The target, a cyclase from Nocardioides: MTTLAVRHTVQDFNTWKAGFDGHDQARRSHGSTGYRVLQDGNSVLALIEFPDAAAAQAFQTDPKLGEVMANAGVIGAPDISTWSEASREMY

The starting binder, a 113-residue nanobody: DVQLQASGGGSVQAGGSLRLSCVASQNIDDFWVMGWYRQVPGSQRERVALIVFGKTVYAGSVEGRFTISRDNAKNSIYLQMNNLKPEDSAVYYCRAISRGDYWGQGTQVTVSS

Folding the sequences together gives this model.
């Protein structure tokens, strides 16, 4: 299980979220199993789950991601990193 | 607005080399995606070589023959094209994506047998 962490600032959260939602098929076509979107004002952290690092990298290096970010009002340099899940717990 | 100026196209014989240049009007570290596409008449533009969030990606048909590189001091990217084949003949376009999605003017590459 691999998580792609995408952190960036957006001009407007609701506009960004609409663009993020519209990108759903691309995430699923790369094998994503889900996501969490975290927000602090206009700072957004998307945690996108993939089956492995190769799937996450294929999604990350698809230029469509850049196109979606441009249309969704992402501003500044995004911070994109890949994480292996070490632990998970539900309470 | 961002301006992209592509150059370096020309005619060469098969097996030859060319180097394309794309000069941006701003610091290229600002772009999320930057690189090269190509188009033959009657087809859509296809990806050739890109830098996408700092990672280099090549089309399978050019991998091992083409190399994308960057020179931040000159706000430029380059495409070194070696061992050129007639099927590489196309108009080559520079593209950059950040808050906007920008295309340069094309530069023609013609490879003869």
């Amino acid at each position: 299980m691999t998580t792609l962490a995408v952190r960036h600032t957006v001009q407007d959260f609701n506009t960004w979220k609409a663009g993020f939602d519209g990108h759903d098929q691309a995430r699923r076509s790369h094998g994503s199993t889900g996501y969490r979107v975290l927000q602090d004002g206009n700072s957004v952290l998307a945690l996108i789950e993939f089956p492995d690092a190769a799937a996450a990298q294929a999604f990350q290096t698809d230029p469509k991601l850049g196109e979606v970010m441009a249309n969704a009002g992402v501003i500044g340099a995004p911070d994109i990193s890949t994480w292996s899940e070490a632990s998970r717990e539900m309470y | 607005d961002v301006q992209l100026q592509a150059s370096g196209g020309g005619s060469v014989q098969a097996g030859g080399s060319l180097r394309l240049s794309c000069v941006a009007s701003q610091n290229i570290d600002d772009f999320w995606v930057m690189g090269w596409y190509r188009q033959v008449p009657g087809s859509q533009r296809e990806r050739v070589a890109l830098i996408v969030f700092g990672k280099t990606v090549y089309a399978g048909s050019v991998e091992g023959r083409f190399t994308i590189s960057r020179d931040n001091a000159k706000n430029s990217i380059y495409l070194q094209m070696n061992n050129l084949k007639p099927e590489d003949s196309a108009v080559y376009y520079c593209r950059a994506i950040s808050r906007g999605d920008y295309w340069g003017q094309g530069t023609q590459v013609t490879v003869s047998s």

The site combines a largely helical stretch of the target, from Gln57 to Ala70, with the following loop and the strand residue Ile80. Numbering runs sequentially along each chain, not by an antibody scheme. All structures and binding outcomes here are computed, and none has been measured.

At the start, the binder's CDR1 places Trp32 against target Gly66, Met69, Ala70, Val74 and Pro78, with a hydrogen bond to the backbone of Gly76. CDR2 covers target Thr61 and a nearby hydrophobic patch, while Arg95 in CDR3 forms a salt bridge with target Glu67. Each round applies script-chosen mutations to the incumbent, the best design so far.

## Round 1: Lys55→Ile/Val57→Arg

In CDR2, Lys55 lies against target Gln57, Gln60 and Thr61, and the binder's Val57 also meets Thr61. The pair of mutations is computed to be favorable, and the variant becomes the incumbent.

Both new side chains touch target Thr61, and the binder's framework Arg47 gains a salt bridge with target Asp62 and contact with Pro63. The benefit may be partly indirect, and neither mutation can claim it alone.

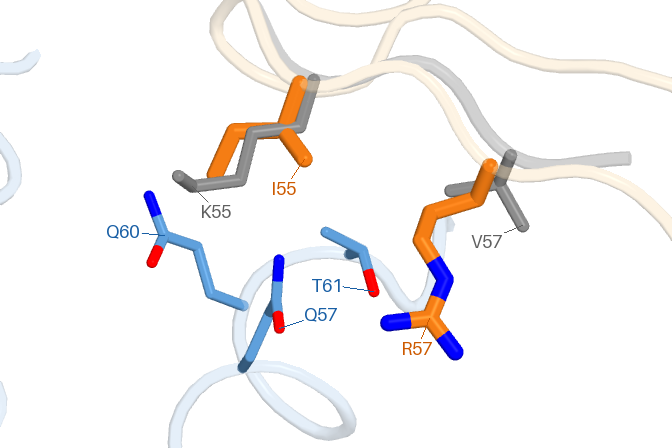
Lys55→Ile/Val57→Arg beside target Gln57, Gln60 and Thr61, with old side chains gray, new ones orange and target residues blue. Each close-up shows one of several predicted models, with close polar atoms joined by dashes; some don't hold up in repeat predictions, and the text doesn't count them.

## Round 2: Ser98→Phe/Arg99→Gly

In CDR3, Ser98 grazes target Ala70, and Arg99 rests on target Ile75. This variant is predicted to bind more tightly, so both mutations carry forward.

Phe98 lies on target Gly76, while Gly99 only brushes Ala70. The binder's Asp30 picks up target Ala77, and Trp32 regains its original hydrogen bond. Glycine leaves its backbone exposed, so target Gly76 plausibly suits a flat ring, though removing the arginine may also contribute.

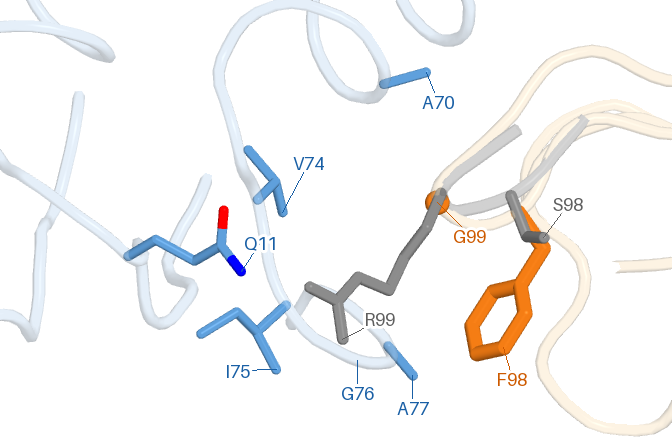
Ser98→Phe/Arg99→Gly with target Ala70, Val74, Ile75, Gly76 and Ala77.

## Round 3: Asp30→Asn/Phe53→Ile

Asp30 in CDR1 touches target Ala77, and Phe53 in CDR2 sits among target Leu65, Met69, Pro78 and Ile80. The combination is predicted to be very harmful and is dropped.

The binder can no longer be placed reliably, so there are no new contacts to read. Isoleucine may cover that hydrophobic patch poorly, but this round cannot separate that from the lost charge at position 30.

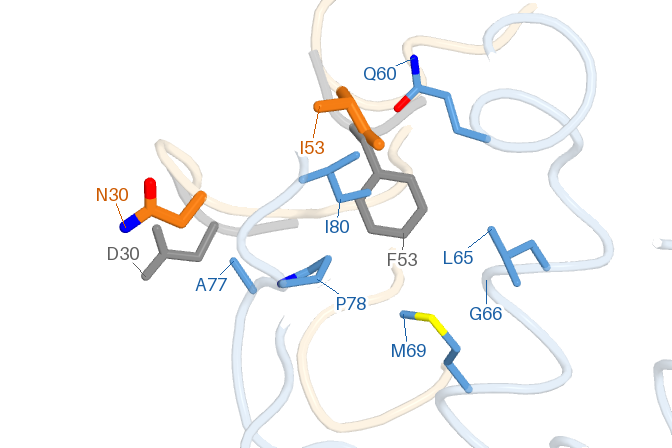
Asp30→Asn/Phe53→Ile near target Leu65, Met69, Ala77, Pro78 and Ile80.

## Round 4: Phe53→Leu/Phe98→Ser

Two binder rings go at once, Phe53 from the hydrophobic patch and Phe98 from target Gly76. Predicted binding is much weaker, and the incumbent stays.

No dependable arrangement of the complex emerges. Leucine keeps the greasy character of phenylalanine without its flat face, and serine keeps neither, so either loss could be responsible.

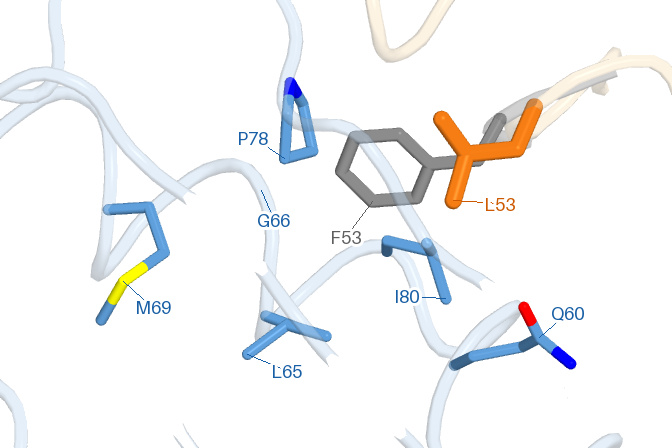
Phe53→Leu among target Leu65, Met69, Pro78 and Ile80.

## Round 5: Arg57→Lys/Ile97→Trp

The incumbent's Arg57 touches and hydrogen-bonds to target Thr61, while Ile97 in CDR3 lies against target Gly66 and Glu67. Changing both is computed to be strongly unfavorable, and neither mutation is kept.

The variant's position on the target is uncertain. Tryptophan may be too bulky so close to the helix, and lysine, despite keeping the charge, may not reproduce arginine's hydrogen-bond geometry.

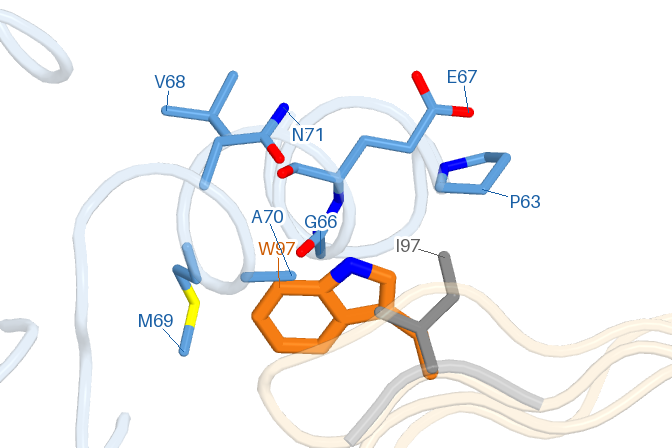
Ile97→Trp, overlaid on the earlier design's pose, near target Pro63, Gly66, Glu67 and Ala70.

## Round 6: Leu50→Val/Ile55→Phe

Within CDR2, Leu50 meets target Pro63, and Ile55 meets target Gln57 and Thr61. The variant is predicted to bind far more weakly and is set aside.

Val50 still reaches Pro63, now joined by the binder's Val52, while Phe55 keeps Thr61 but loses Gln57. These modest shifts do not explain so large a drop.

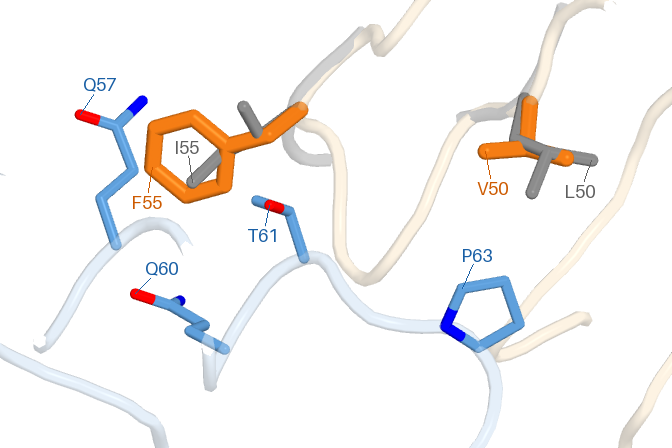
Leu50→Val/Ile55→Phe alongside target Gln57, Gln60, Thr61 and Pro63.

## Round 7: Ile97→Asn

The binder's Ile97, against target Gly66 and Glu67, gives way to a polar residue of similar size. This single mutation is predicted to be very harmful, so isoleucine remains.

The prediction yields no trustworthy complex. A likely reason is that an amide pressed against the helix gives up water without finding replacement hydrogen bonds.

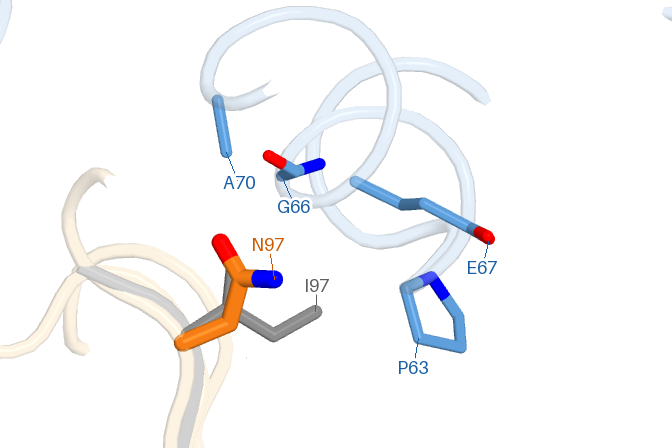
Ile97→Asn with target Pro63, Gly66, Glu67 and Ala70.

## Round 8: Ile55→Gly/Phe98→Ser

These mutations trim the binder's Ile55, on target Gln57 and Thr61, and its Phe98, on target Gly76. Together they are computed to be highly unfavorable and are discarded.

Gly55 now only skims target Thr61, Ser98 only skims Ala70, and the binder's Asp30 loses Ala77. Elsewhere, binder Val52 and Phe53 gain target Pro63 and Gln60 respectively, and binder Asp101 is no longer near the like charge of target Glu67. The lost packing apparently outweighs these gains.

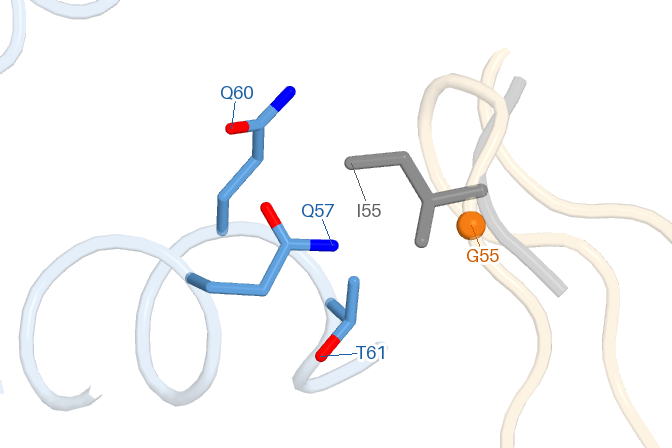
Ile55→Gly next to target Gln57, Gln60 and Thr61.

## Round 9: Val33→Leu

Val33 in CDR1, which touches target Pro63, grows by one carbon. The mutation is predicted to be helpful and joins the incumbent.

Leu33 still contacts Pro63, while the binder's Phe53 gains target Gln60 and its Ile97 loses target Glu67. The longer side chain may fit the proline ring more snugly and subtly reseat the binder.

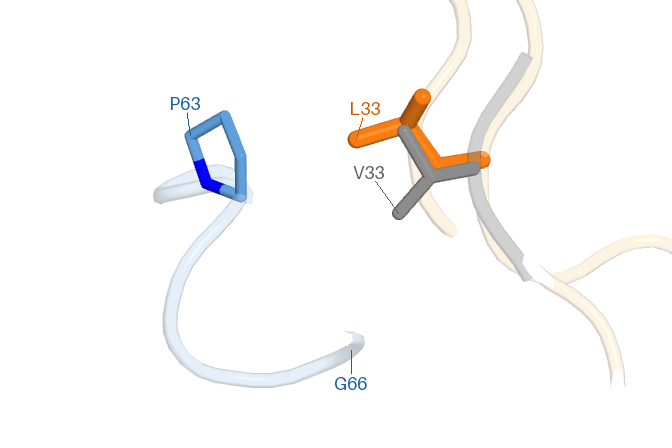
Val33→Leu beside target Pro63 and Gly66.

## Round 10: Val52→Asn/Arg57→Tyr

Both CDR2 residues contact target Thr61, with Arg57 supplying a hydrogen bond. The incumbent holds, as this variant is predicted to bind much more weakly.

Its binding geometry is unresolved. Threonine offers both a methyl and a hydroxyl group, and the mutations may disturb a nonpolar and a polar partner together.

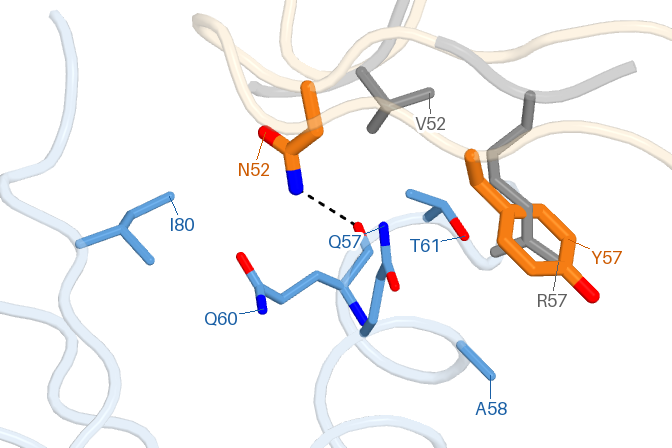
Val52→Asn/Arg57→Tyr around target Gln57, Ala58, Gln60 and Thr61.

## Round 11: Phe53→Gly

This mutation removes the binder ring that spans target Gln60, Leu65, Met69, Pro78 and Ile80. It is computed to be severely unfavorable, and Phe53 is retained.

The binder finds no convincing placement. Glycine presumably leaves the hydrophobic patch uncovered, and it may also loosen CDR2.

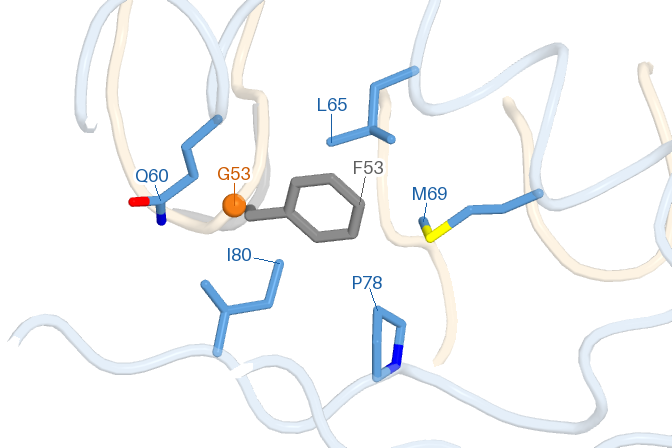
Phe53→Gly with target Gln60, Leu65, Met69, Pro78 and Ile80.

## Round 12: Leu33→Val/Arg57→Val

Two binder residues revert to valine: Leu33, on target Pro63, and Arg57, hydrogen-bonded to target Thr61. The reversal is predicted to be harmful and is not adopted.

Both valines keep those neighbors, but the hydrogen bond is gone. Binder Asp30 and Trp32 lose target Ala77 and Gly66 respectively, while Ile97 regains target Glu67. The result agrees with rounds 1 and 9, though it does not isolate the value of the hydrogen bond.

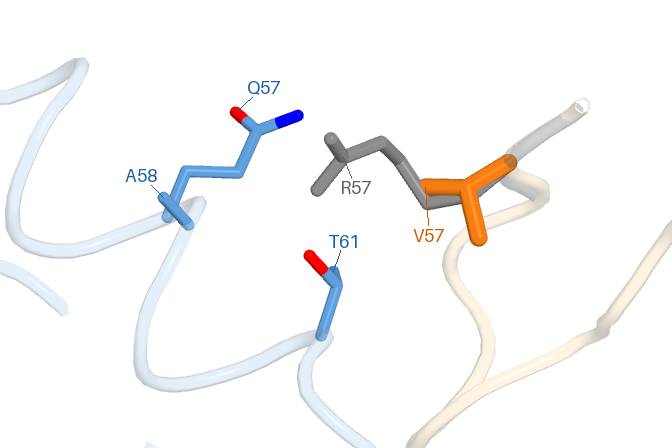
Arg57→Val near target Gln57, Ala58 and Thr61.

## Round 13: Phe98→His/Gly100→Tyr

In CDR3, Phe98 covers target Gly76, and Gly100 makes glancing contact with target Ala70. Much weaker binding is predicted, leaving the incumbent in place.

The modelled complex is too uncertain to show contacts. Tyrosine may crowd the loop or restrict a backbone shape that glycine allows, and histidine makes the ring at 98 more polar.

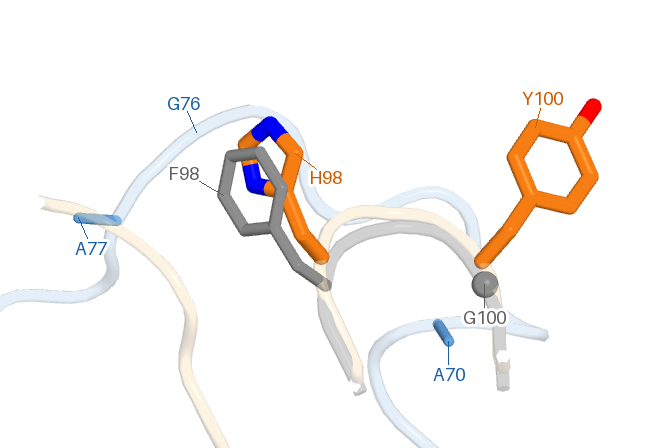
Phe98→His/Gly100→Tyr beside target Ala70, Gly76 and Ala77.

## Round 14: Ile97→Tyr/Gly99→Tyr

Tyrosines replace the binder's Ile97, on target Gly66, and its Gly99, which just reaches target Ala70. The pair is computed to be very unfavorable and goes no further.

No reliable binding mode appears. As in round 5, a large ring at 97 may not fit against the helix, but both rounds include a second mutation that could be to blame.

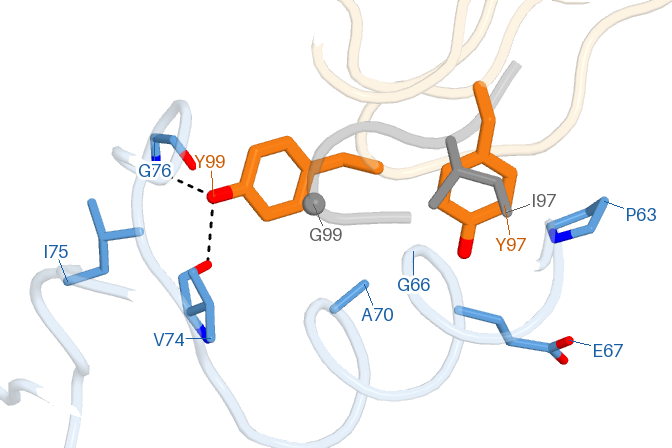
Ile97→Tyr/Gly99→Tyr with target Gly66, Glu67, Ala70, Ile75 and Gly76.

## Round 15: Phe53→Ile

The binder's Phe53, on target Gln60 and the hydrophobic patch, becomes isoleucine, this time alone. The mutation is predicted to be very harmful and is rejected.

The binder's placement is again doubtful, now with Asp30 intact. Hydrophobicity by itself seems insufficient here, and the patch probably needs the reach and flat shape of the ring.

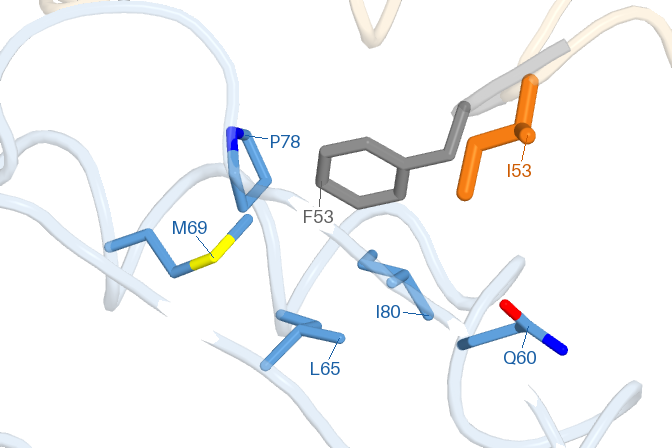
Phe53→Ile among target Gln60, Leu65, Met69, Pro78 and Ile80.

## Round 16: Arg57→Ser/Gly100→Ala

The binder's Arg57 hydrogen-bonds to target Thr61, and its Gly100 lightly touches target Ala70. With both replaced, the design is predicted to bind more weakly, so the incumbent stands.

Ser57 makes no consistent target contact, and binder Arg47 loses target Pro63. Ala100 grazes Ala70 much as glycine does, which points to position 57 as the likelier cause without proving it.

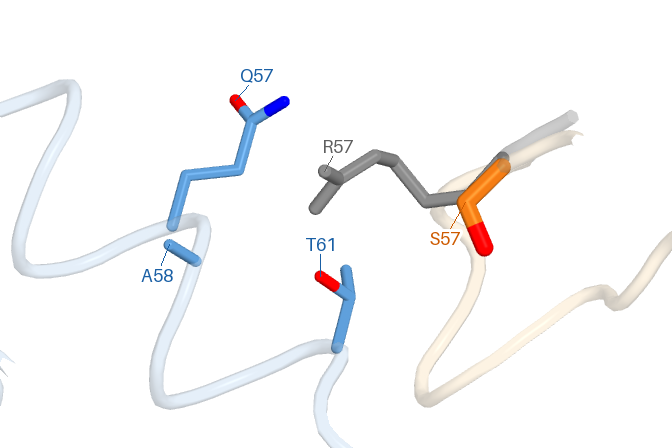
Arg57→Ser next to target Gln57, Ala58 and Thr61.

## Round 17: Phe98→His

The binder's Phe98, lying on target Gly76, becomes histidine with no accompanying mutation. This is computed to be unfavorable, and phenylalanine stays.

His98 does not keep a regular hold on the target, suggesting that a smaller, more polar ring suits this surface less well. The drop is milder than in round 13, so Tyr100 probably adds its own penalty there.

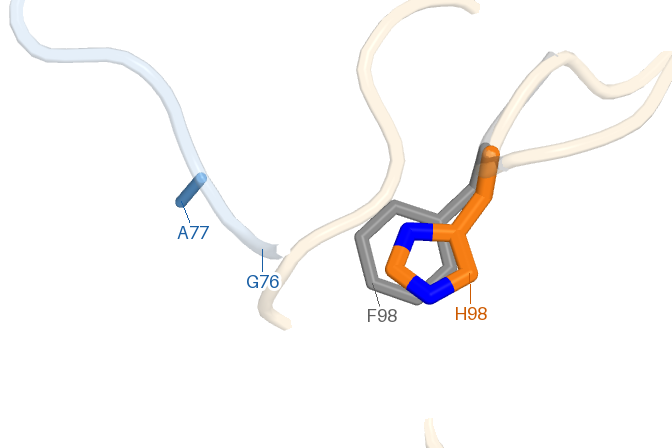
Phe98→His beside target Gly76 and Ala77.

## What the target wants

The best design overall is the one from round 9: DVQLQASGGGSVQAGGSLRLSCVASQNIDDFWLMGWYRQVPGSQRERVALIVFGITRYAGSVEGRFTISRDNAKNSIYLQMNNLKPEDSAVYYCRAIFGGDYWGQGTQVTVSS

It carries Val33→Leu/Lys55→Ile/Val57→Arg/Ser98→Phe/Arg99→Gly and is predicted to bind far more tightly than the starting nanobody, with a confidently modelled interface.

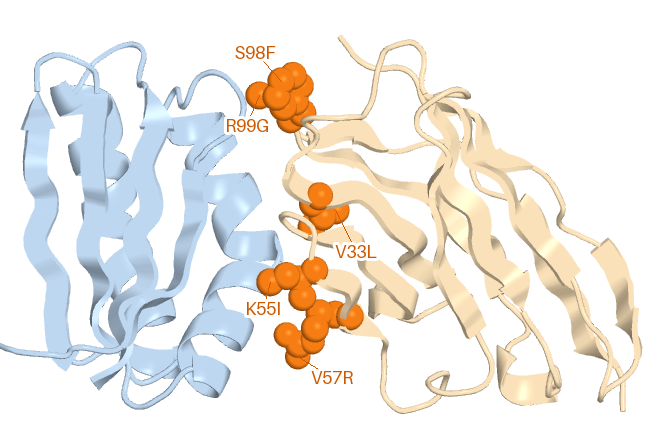
The whole final complex, with the target pale blue, the binder pale orange and side chains that differ from the start as orange spheres.

The predictions favor a mostly nonpolar binder face with closely matched shapes. Single mutations give the clearest evidence: phenylalanine at 53 for the target patch of Leu65, Met69, Pro78 and Ile80, phenylalanine at 98 over target Gly76, isoleucine at 97 against target Gly66, and leucine rather than valine at 33 on target Pro63.

Paired mutations suggest, less firmly, surrounding target Thr61 with the binder's aliphatic Val52 and Ile55 and a long, hydrogen-bonding Arg57, while keeping Leu50 and the glycines at 99 and 100. The binder's Trp32 and its Arg95 salt bridge to target Glu67 feature in both the starting and final interfaces, but neither is tested by mutation.

On the binder, the predictions argue against losing the ring at 53, placing polar residues at 97 or 98, and shortening 55 or 57. They also discourage adding bulk indiscriminately: in CDR3, an aromatic ring is favored at 98, yet every variant with one at 97, 99 or 100 is predicted to bind much more weakly.